User: The target is a type II toxin-antitoxin system RelE family toxin from an unclassified Streptomyces.

Target sequence: MNYTIVWHIDALRALRRFADDDPDGVKDVRAAVAALALDARPPGSYAYGPDYARLRIGAYRVTYEINAGQLTITAFHLGRVG

Starting nanobody, numbered sequentially: EVQLVESGGGLVQPGGSLRLSCAASGRSFSILDYGWFRQAPGKGRELVASIFNYRGKTYYPDSVEGRFTISRDNAKRMVYLQMNSLRAEDTAVYYCAADAYDDDDDDEDYWGQGTQVTVSS

Folding the sequences together gives this model.
Amino acid sequence: MNYTIVWHIDALRALRRFADDDPDGVKDVRAAVAALALDARPPGSYAYGPDYARLRIGAYRVTYEINAGQLTITAFHLGRVG
Amino acid sequence: EVQLVESGGGLVQPGGSLRLSCAASGRSFSILDYGWFRQAPGKGRELVASIFNYRGKTYYPDSVEGRFTISRDNAKRMVYLQMNSLRAEDTAVYYCAADAYDDDDDDEDYWGQGTQVTVSS
């Protein structure tokens, strides 16, 4: 299964803000979200019902929608524990 | 930033209904994700409802699915939790939260002070 990855503008803005002080962590976030294209529910992810999921990447948390009908994953929130 | 104040808690009999309200003040009401969490004595805090800004979807864990309904009113800057068919195990302090997704989450989340719901015959 090969999903198209889309970044919602709010999550993209957060990603850019975090890159200012943690470029290596953000690089890891980008790589992990890109990998969702081949595995929408990888180890370290957990579900909010059938459509939404959340992935832990170090201190980062990405919340995303899995749209199986359109083969699209949309990352719509990015947060950092810190 | 946002400030959250819950209201509407109280004592209700099993099978009864209660509506909780969360008044949000601050700038970013309409772009935040909201949730209701509850904490019973001696237990951890658990999510019972979410409403996401993205596409307006809602989520409920199995324990409350079909009984609880989260909603929001952007004009009034309110988030609501309608609780129907209440059971003794729903007894807890209920918290409104913004950009909180579980009990060990982000340092940029916002929490209210809580409102007590007691379900007792």
């Amino acid at each position: 299964m090969n999903y198209t990855i889309v970044w919602h503008i709010d999550a993209l803005r957060a990603l850019r803000r975090f890159a200012d002080d943690d470029p290596d962590g953000v690089k890891d976030v980008r790589a992990a979200v890109a990998a969702l294209a081949l595995d929408a529910r990888p180890p370290g992810s957990y579900a909010y019902g059938p459509d939404y999921a959340r992935l832990r990447i170090g201190a980062y948390r990405v919340t995303y929608e899995i749209n199986a009908g359109q083969l699209t994953i949309t990352a719509f929130h990015l947060g950092r524990v810190g | 930033e946002v400030q959250l104040v819950e209201s509407g808690g109280g004592l209700v009999q099993p099978g009864g209904s209660l509506r909780l309200s969360c008044a949000a003040s601050g700038r970013s009401f309409s772009i935040l994700d909201y949730g209701w969490f509850r904490q019973a004595p001696g237990k951890g805090r658990e999510l019972v409802a979410s409403i996401f800004n993205y596409r307006g979807k809602t989520y409920y864990p199995d324990s409350v699915e079909g009984r609880f309904t989260i909603s929001r009113d952007n004009a009034k800057r309110m988030v609501y939790l309608q609780m129907n068919s209440l059971r003794a195990e729903d007894t807890a302090v209920y918290y409104c939260a913004a950009d909180a997704y579980d009990d060990d989450d982000d340092d940029e989340d916002y929490w209210g002070q809580g409102t007590q719901v007691t379900v007792s015959s």

Reply: All structures and outcomes here are computed predictions, not measurements.

User: Do the nanobody swaps D33Y, F52R and D99Y leave binding intact?

Reply: No, they severely impair predicted binding, and no reliable pose emerges. Both aspartates only graze the target, but binder F52 rests against target Y48, Y52 and F76. Arginine may suit that aromatic patch poorly, though the two added tyrosines could also interfere.

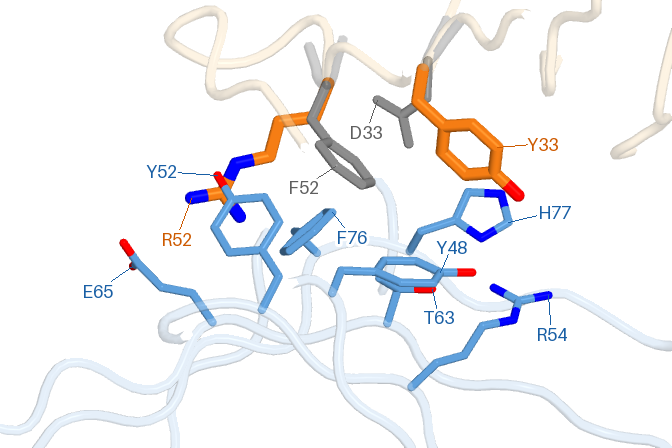
F52R and D33Y on the earlier pose near target Y48, Y52 and F76, with old side chains gray, new ones orange and target residues blue. These views use one predicted model apiece and draw its polar contacts as dashes; the text follows the consensus of the predictions, so the two can differ.

User: Is binding preserved, improved or reduced following Y54F, K57R and D107E?

Reply: Improved, by prediction, making this the best design so far. In CDR2, F54 gives up a hydrogen bond to target E65 but still lies against H8, E65, T74 and F76. Binder R57 keeps the salt bridge to target D51 and adds one to E65. In CDR3, the longer E107 turns a glancing contact with target R80 into a salt bridge and a backbone hydrogen bond. Any of the three could contribute.

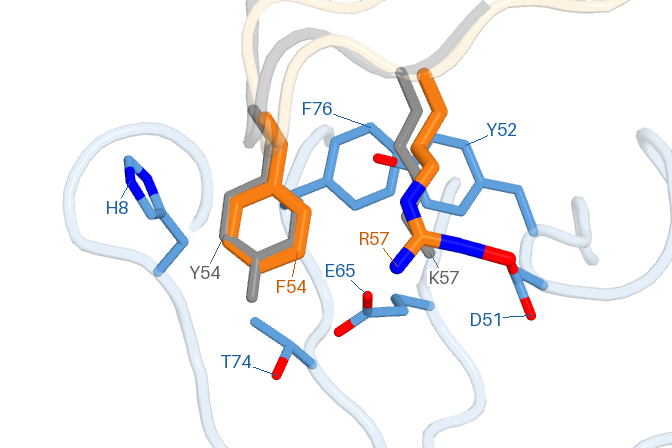
Y54F and K57R beside target H8, D51, E65 and F76.

User: Do F52L, Y59H and D104E strengthen or weaken that complex?

Reply: They weaken it greatly in the prediction, leaving the pose uncertain. Binder F52 and Y59 both lean on target Y48, so smaller side chains may cover it poorly. D104 pairs with target R61, and glutamate keeps that charge.

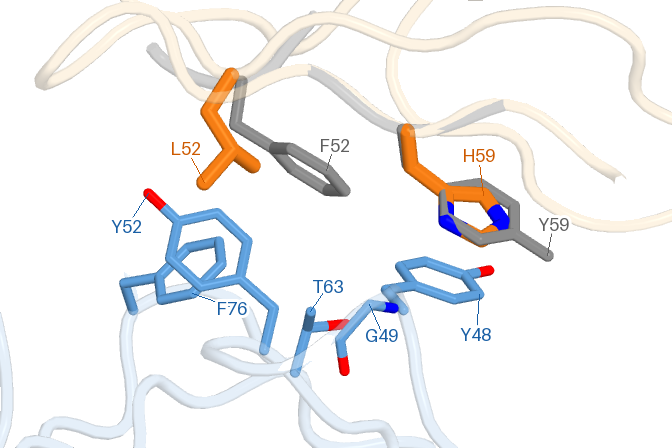
F52L and Y59H on the earlier pose, near target Y48, G49 and Y52.

User: Any binding benefit from D33R, F54L and G56D?

Reply: None. They are a large predicted liability, and the pose shifts. Binder R33 reaches target Y48 but sits near target R54, where like charges may repel. Binder L54 trades the ring's whole set of contacts for target H77, while D56 finds no steady partner.

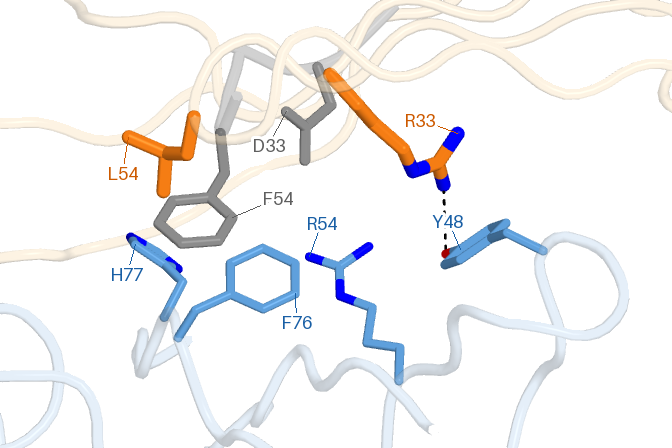
F54L and D33R near target Y48, R54 and H77, with the old binder on the new pose.

User: Do Y101F and D106Y leave binding intact?

Reply: No, predicted binding falls sharply. Binder position 101 loses target H77 and its backbone hydrogen bond to Y48, retaining only target R54. Position 106 surrenders its salt bridge to that arginine, and the new tyrosine makes no lasting contact.

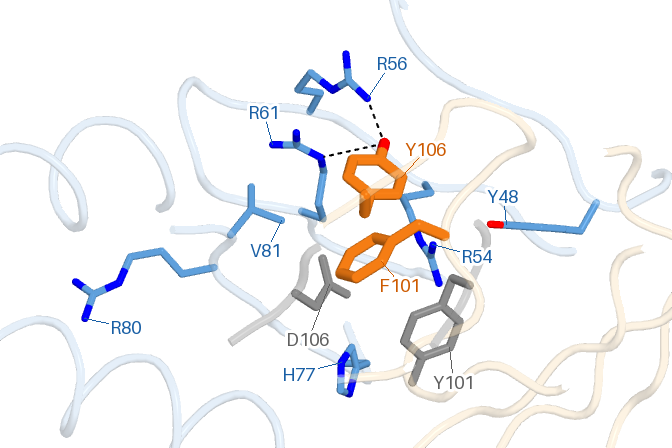
Y101F and D106Y beside target Y48, R54 and H77.

User: Is binding preserved, improved or reduced with Y101F, D105P and D106Y?

Reply: Improved in the prediction, and all three swaps carry forward. Binder F101 now keeps target H77 and the backbone bond to Y48, while Y106 settles against target R61, G79 and V81. Only D105P separates this mutant from the previous one. Proline retains the backbone hydrogen bond to target G82, so it may help by stiffening CDR3 into a shape that seats both rings.

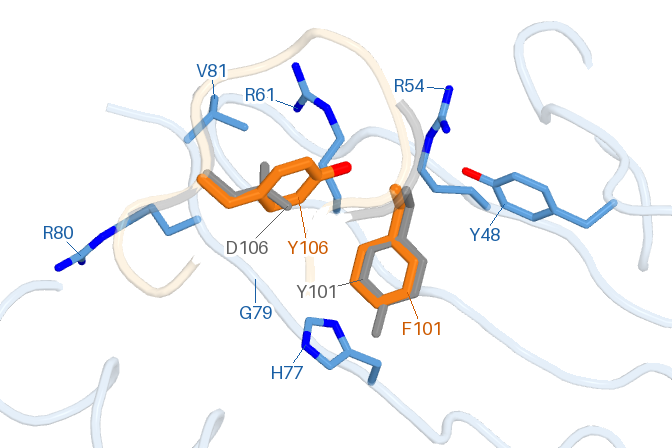
Y101F and D106Y beside target Y48, R61, H77, G79 and V81.

User: Do D102Q and E108W strengthen or weaken the complex?

Reply: They weaken the modelled complex badly, with no dependable pose. Binder D102 and E108 form salt bridges with target R54 and R17, respectively. Removing both charges plausibly costs two anchors, and tryptophan adds bulk.

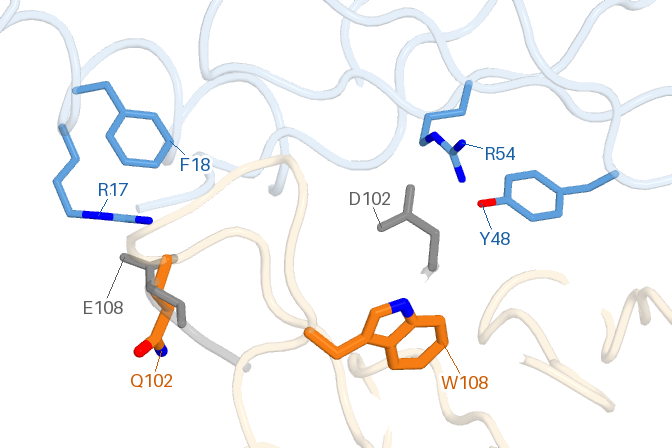
D102Q and E108W on the earlier pose, near target R17, F18 and R54.

User: Any benefit from F54Y and D102N?

Reply: None, and predicted binding is far worse. The restored hydroxyl on binder Y54 bonds to target E65, but the pose moves and the backbone bond to target Y52 disappears. Neutral N102 only brushes target R54, again suggesting that this salt bridge matters.

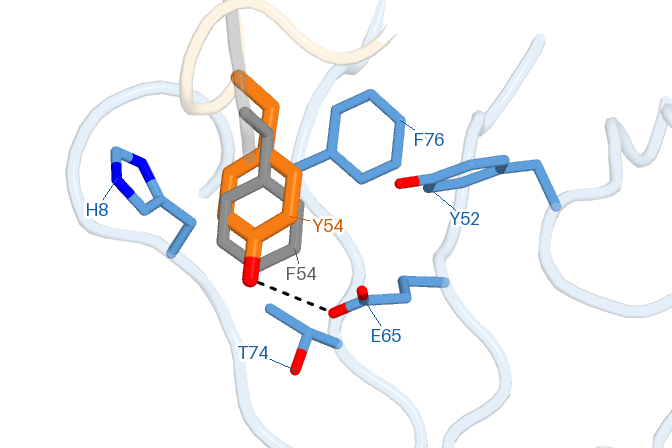
F54Y among target H8, Y52, E65, T74 and F76.

User: Does binding survive Y59N, D99G and P105K intact?

Reply: No, it is predicted to suffer heavily, and the placement is unresolved. In the best design so far, Y59 hydrogen-bonds to target Y46 and rests on Y48, a reach asparagine probably lacks. Adding glycine and removing proline could also loosen CDR3.

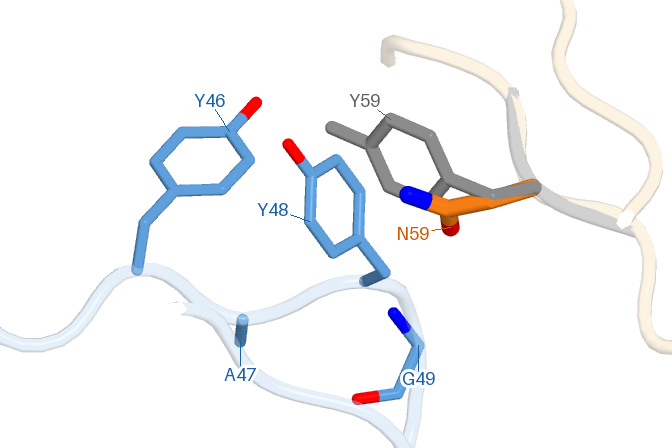
Y59N on the earlier pose, near target Y46 and Y48.

User: Is binding preserved, improved or reduced after F52M, R57Y and D102R?

Reply: Greatly reduced, by prediction, without a trustworthy pose. The mutant removes the F52 ring and the charges that pair with target D51 and R54. It may also set binder R102 against that target arginine.

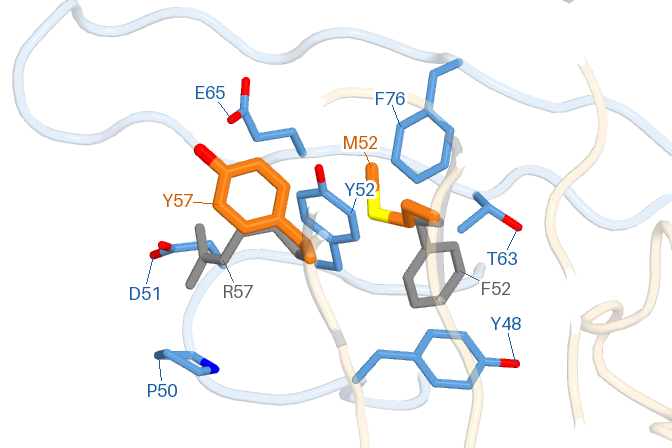
F52M and R57Y on the earlier pose, near target Y48, D51 and Y52.

User: Do F52M, Y59Q and E107Q strengthen or weaken the complex?

Reply: They weaken it markedly in the model, and no clear arrangement emerges. Flexible chains replace two rings that touch target Y48. Glutamine matches binder E107 in size but cannot form its salt bridge with target R80.

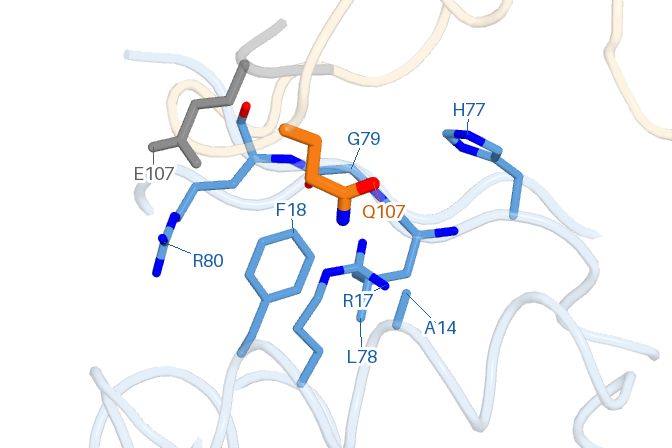
E107Q on the earlier pose, near target R17, G79 and R80.

User: Any benefit from F52L, D104Y and E107R?

Reply: None. The predicted loss is large and the pose unreliable. Binder D104 pairs with target R56 and R61, and E107 with R80. Removing one charge and reversing the other probably suits this basic surface poorly, and the F52 ring is lost too.

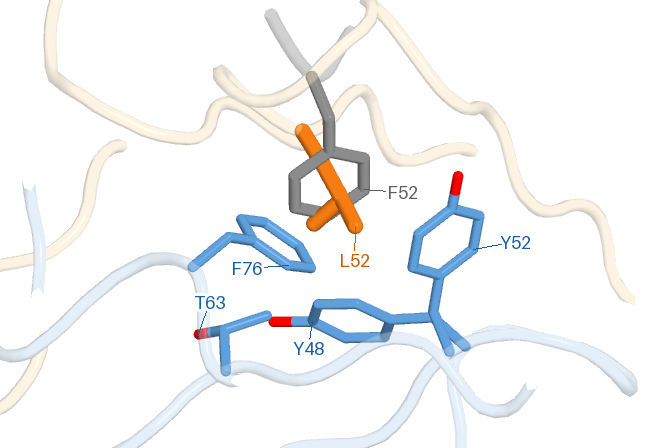
F52L beside target Y48, Y52, T63 and F76.

User: Do F52W, F54I and F101M leave binding intact?

Reply: No, computed binding is much poorer, with no convincing pose. Three interface phenylalanines change together. Tryptophan may be too large beside target Y48, Y52 and F76, while isoleucine and methionine offer no flat ring to target H8 and H77.

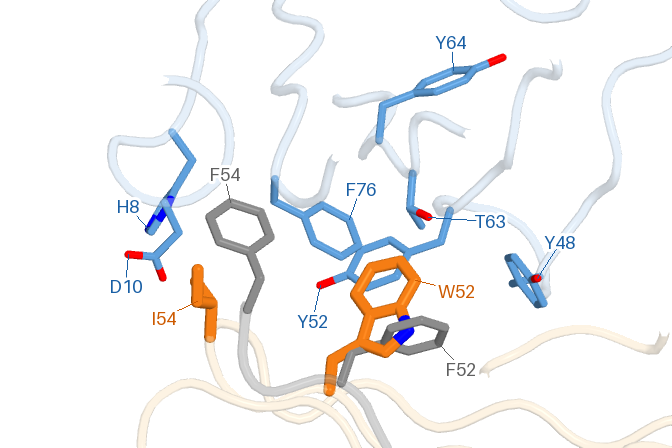
F54I and F52W on the earlier pose, near target H8, Y48, Y52 and F76.

User: Is binding preserved, improved or reduced following D33N and D104E?

Reply: Improved, by prediction, so this becomes the best design so far. N33, in CDR1, only skims target F76 and H77. Binder E104 keeps target R61 and V81 but loses the salt bridge to R56. These contacts do not explain the gain.

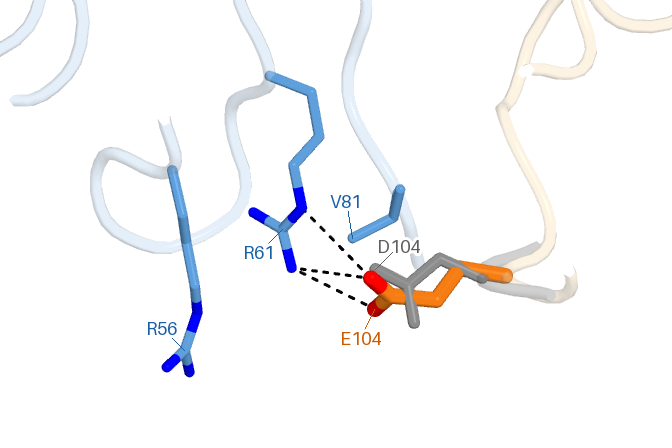
D104E beside target R56, R61 and V81.

User: Do F101L, D102E and Y106L strengthen or weaken the complex?

Reply: They weaken it in the prediction. Binder L101 touches target R54 instead of Y48 and H77, and L106 leaves target R61 and G79 for R80 while keeping V81. Since E102 preserves its salt bridge, the lost rings are the likelier cause.

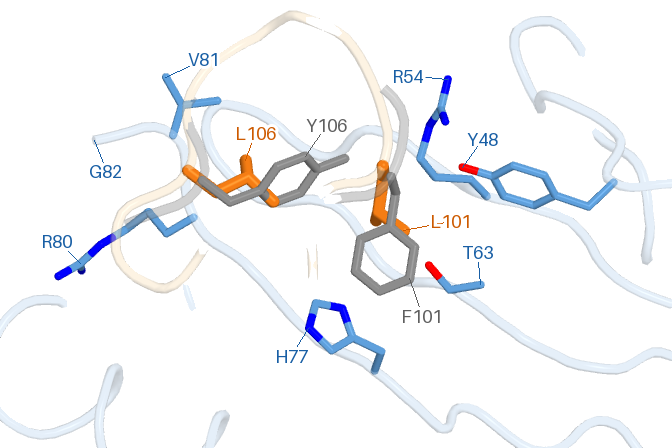
Y106L and F101L near target R54, H77, R80 and V81.

User: Any benefit from F52Y and F54L?

Reply: None. They carry a heavy predicted cost, and the pose is unsettled. Both binder phenylalanines contact target F76. An added hydroxyl may fit poorly there, or leucine may cover too little surface.

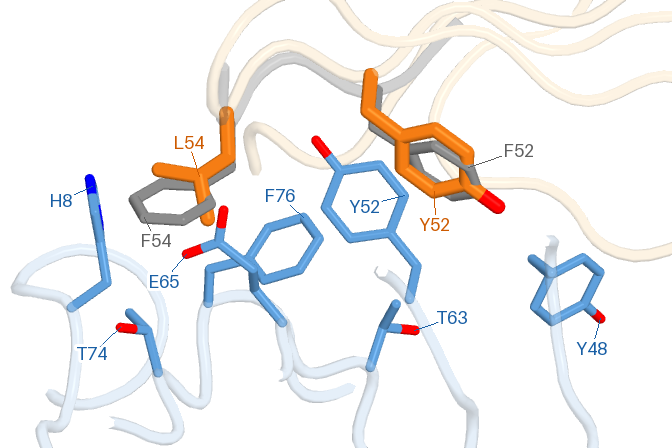
F54L and F52Y near target H8, Y48, Y52 and F76.

User: Do F101P, P105A and E108D leave binding intact?

Reply: No, predicted binding drops steeply. Binder P101, which has no backbone NH, loses the bond to target Y48. The shorter D108 scarcely reaches target R17, though A105 still bonds to G82. In CDR2, F52 also loses target Y48 and Y52.

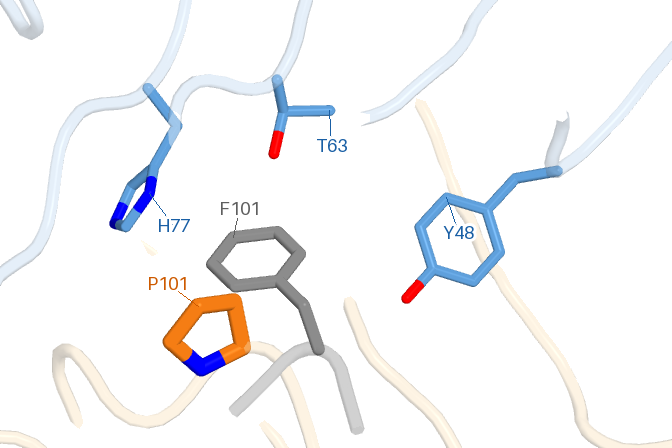
F101P beside target Y48, T63 and H77.

User: Which design is best overall, and what does this target want?

Reply: The best combines D33N, Y54F, K57R, Y101F, D104E, D105P, D106Y and D107E. It is predicted to bind far better than the start, with a confidently modelled interface.

Final sequence: EVQLVESGGGLVQPGGSLRLSCAASGRSFSILNYGWFRQAPGKGRELVASIFNFRGRTYYPDSVEGRFTISRDNAKRMVYLQMNSLRAEDTAVYYCAADAFDDEPYEEDYWGQGTQVTVSS

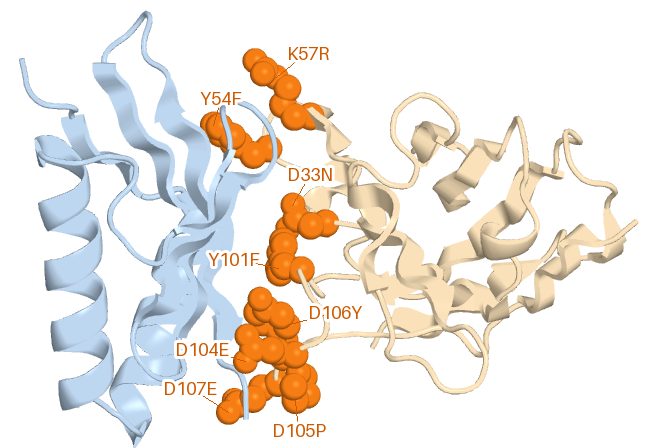
The final complex, with the target pale blue, the binder pale orange and changed side chains as orange spheres.

The predictions favor aromatic rings over the target's strands: binder F52 against Y48, Y52 and F76, binder F54 against H8, E65, T74 and F76, and binder Y59 against Y46 and Y48. Beside them, binder R55 and R57 pair with target E65 and D51.

In CDR3, they favor F101 and Y106 accompanied by P105, plus acids at 102, 104, 107 and 108 facing target R54, R61, R80 and R17, respectively. They disfavor replacing F52, exchanging interface rings for non-aromatic chains, and neutralizing or reversing those acids, although these lessons rest on swaps made in combination.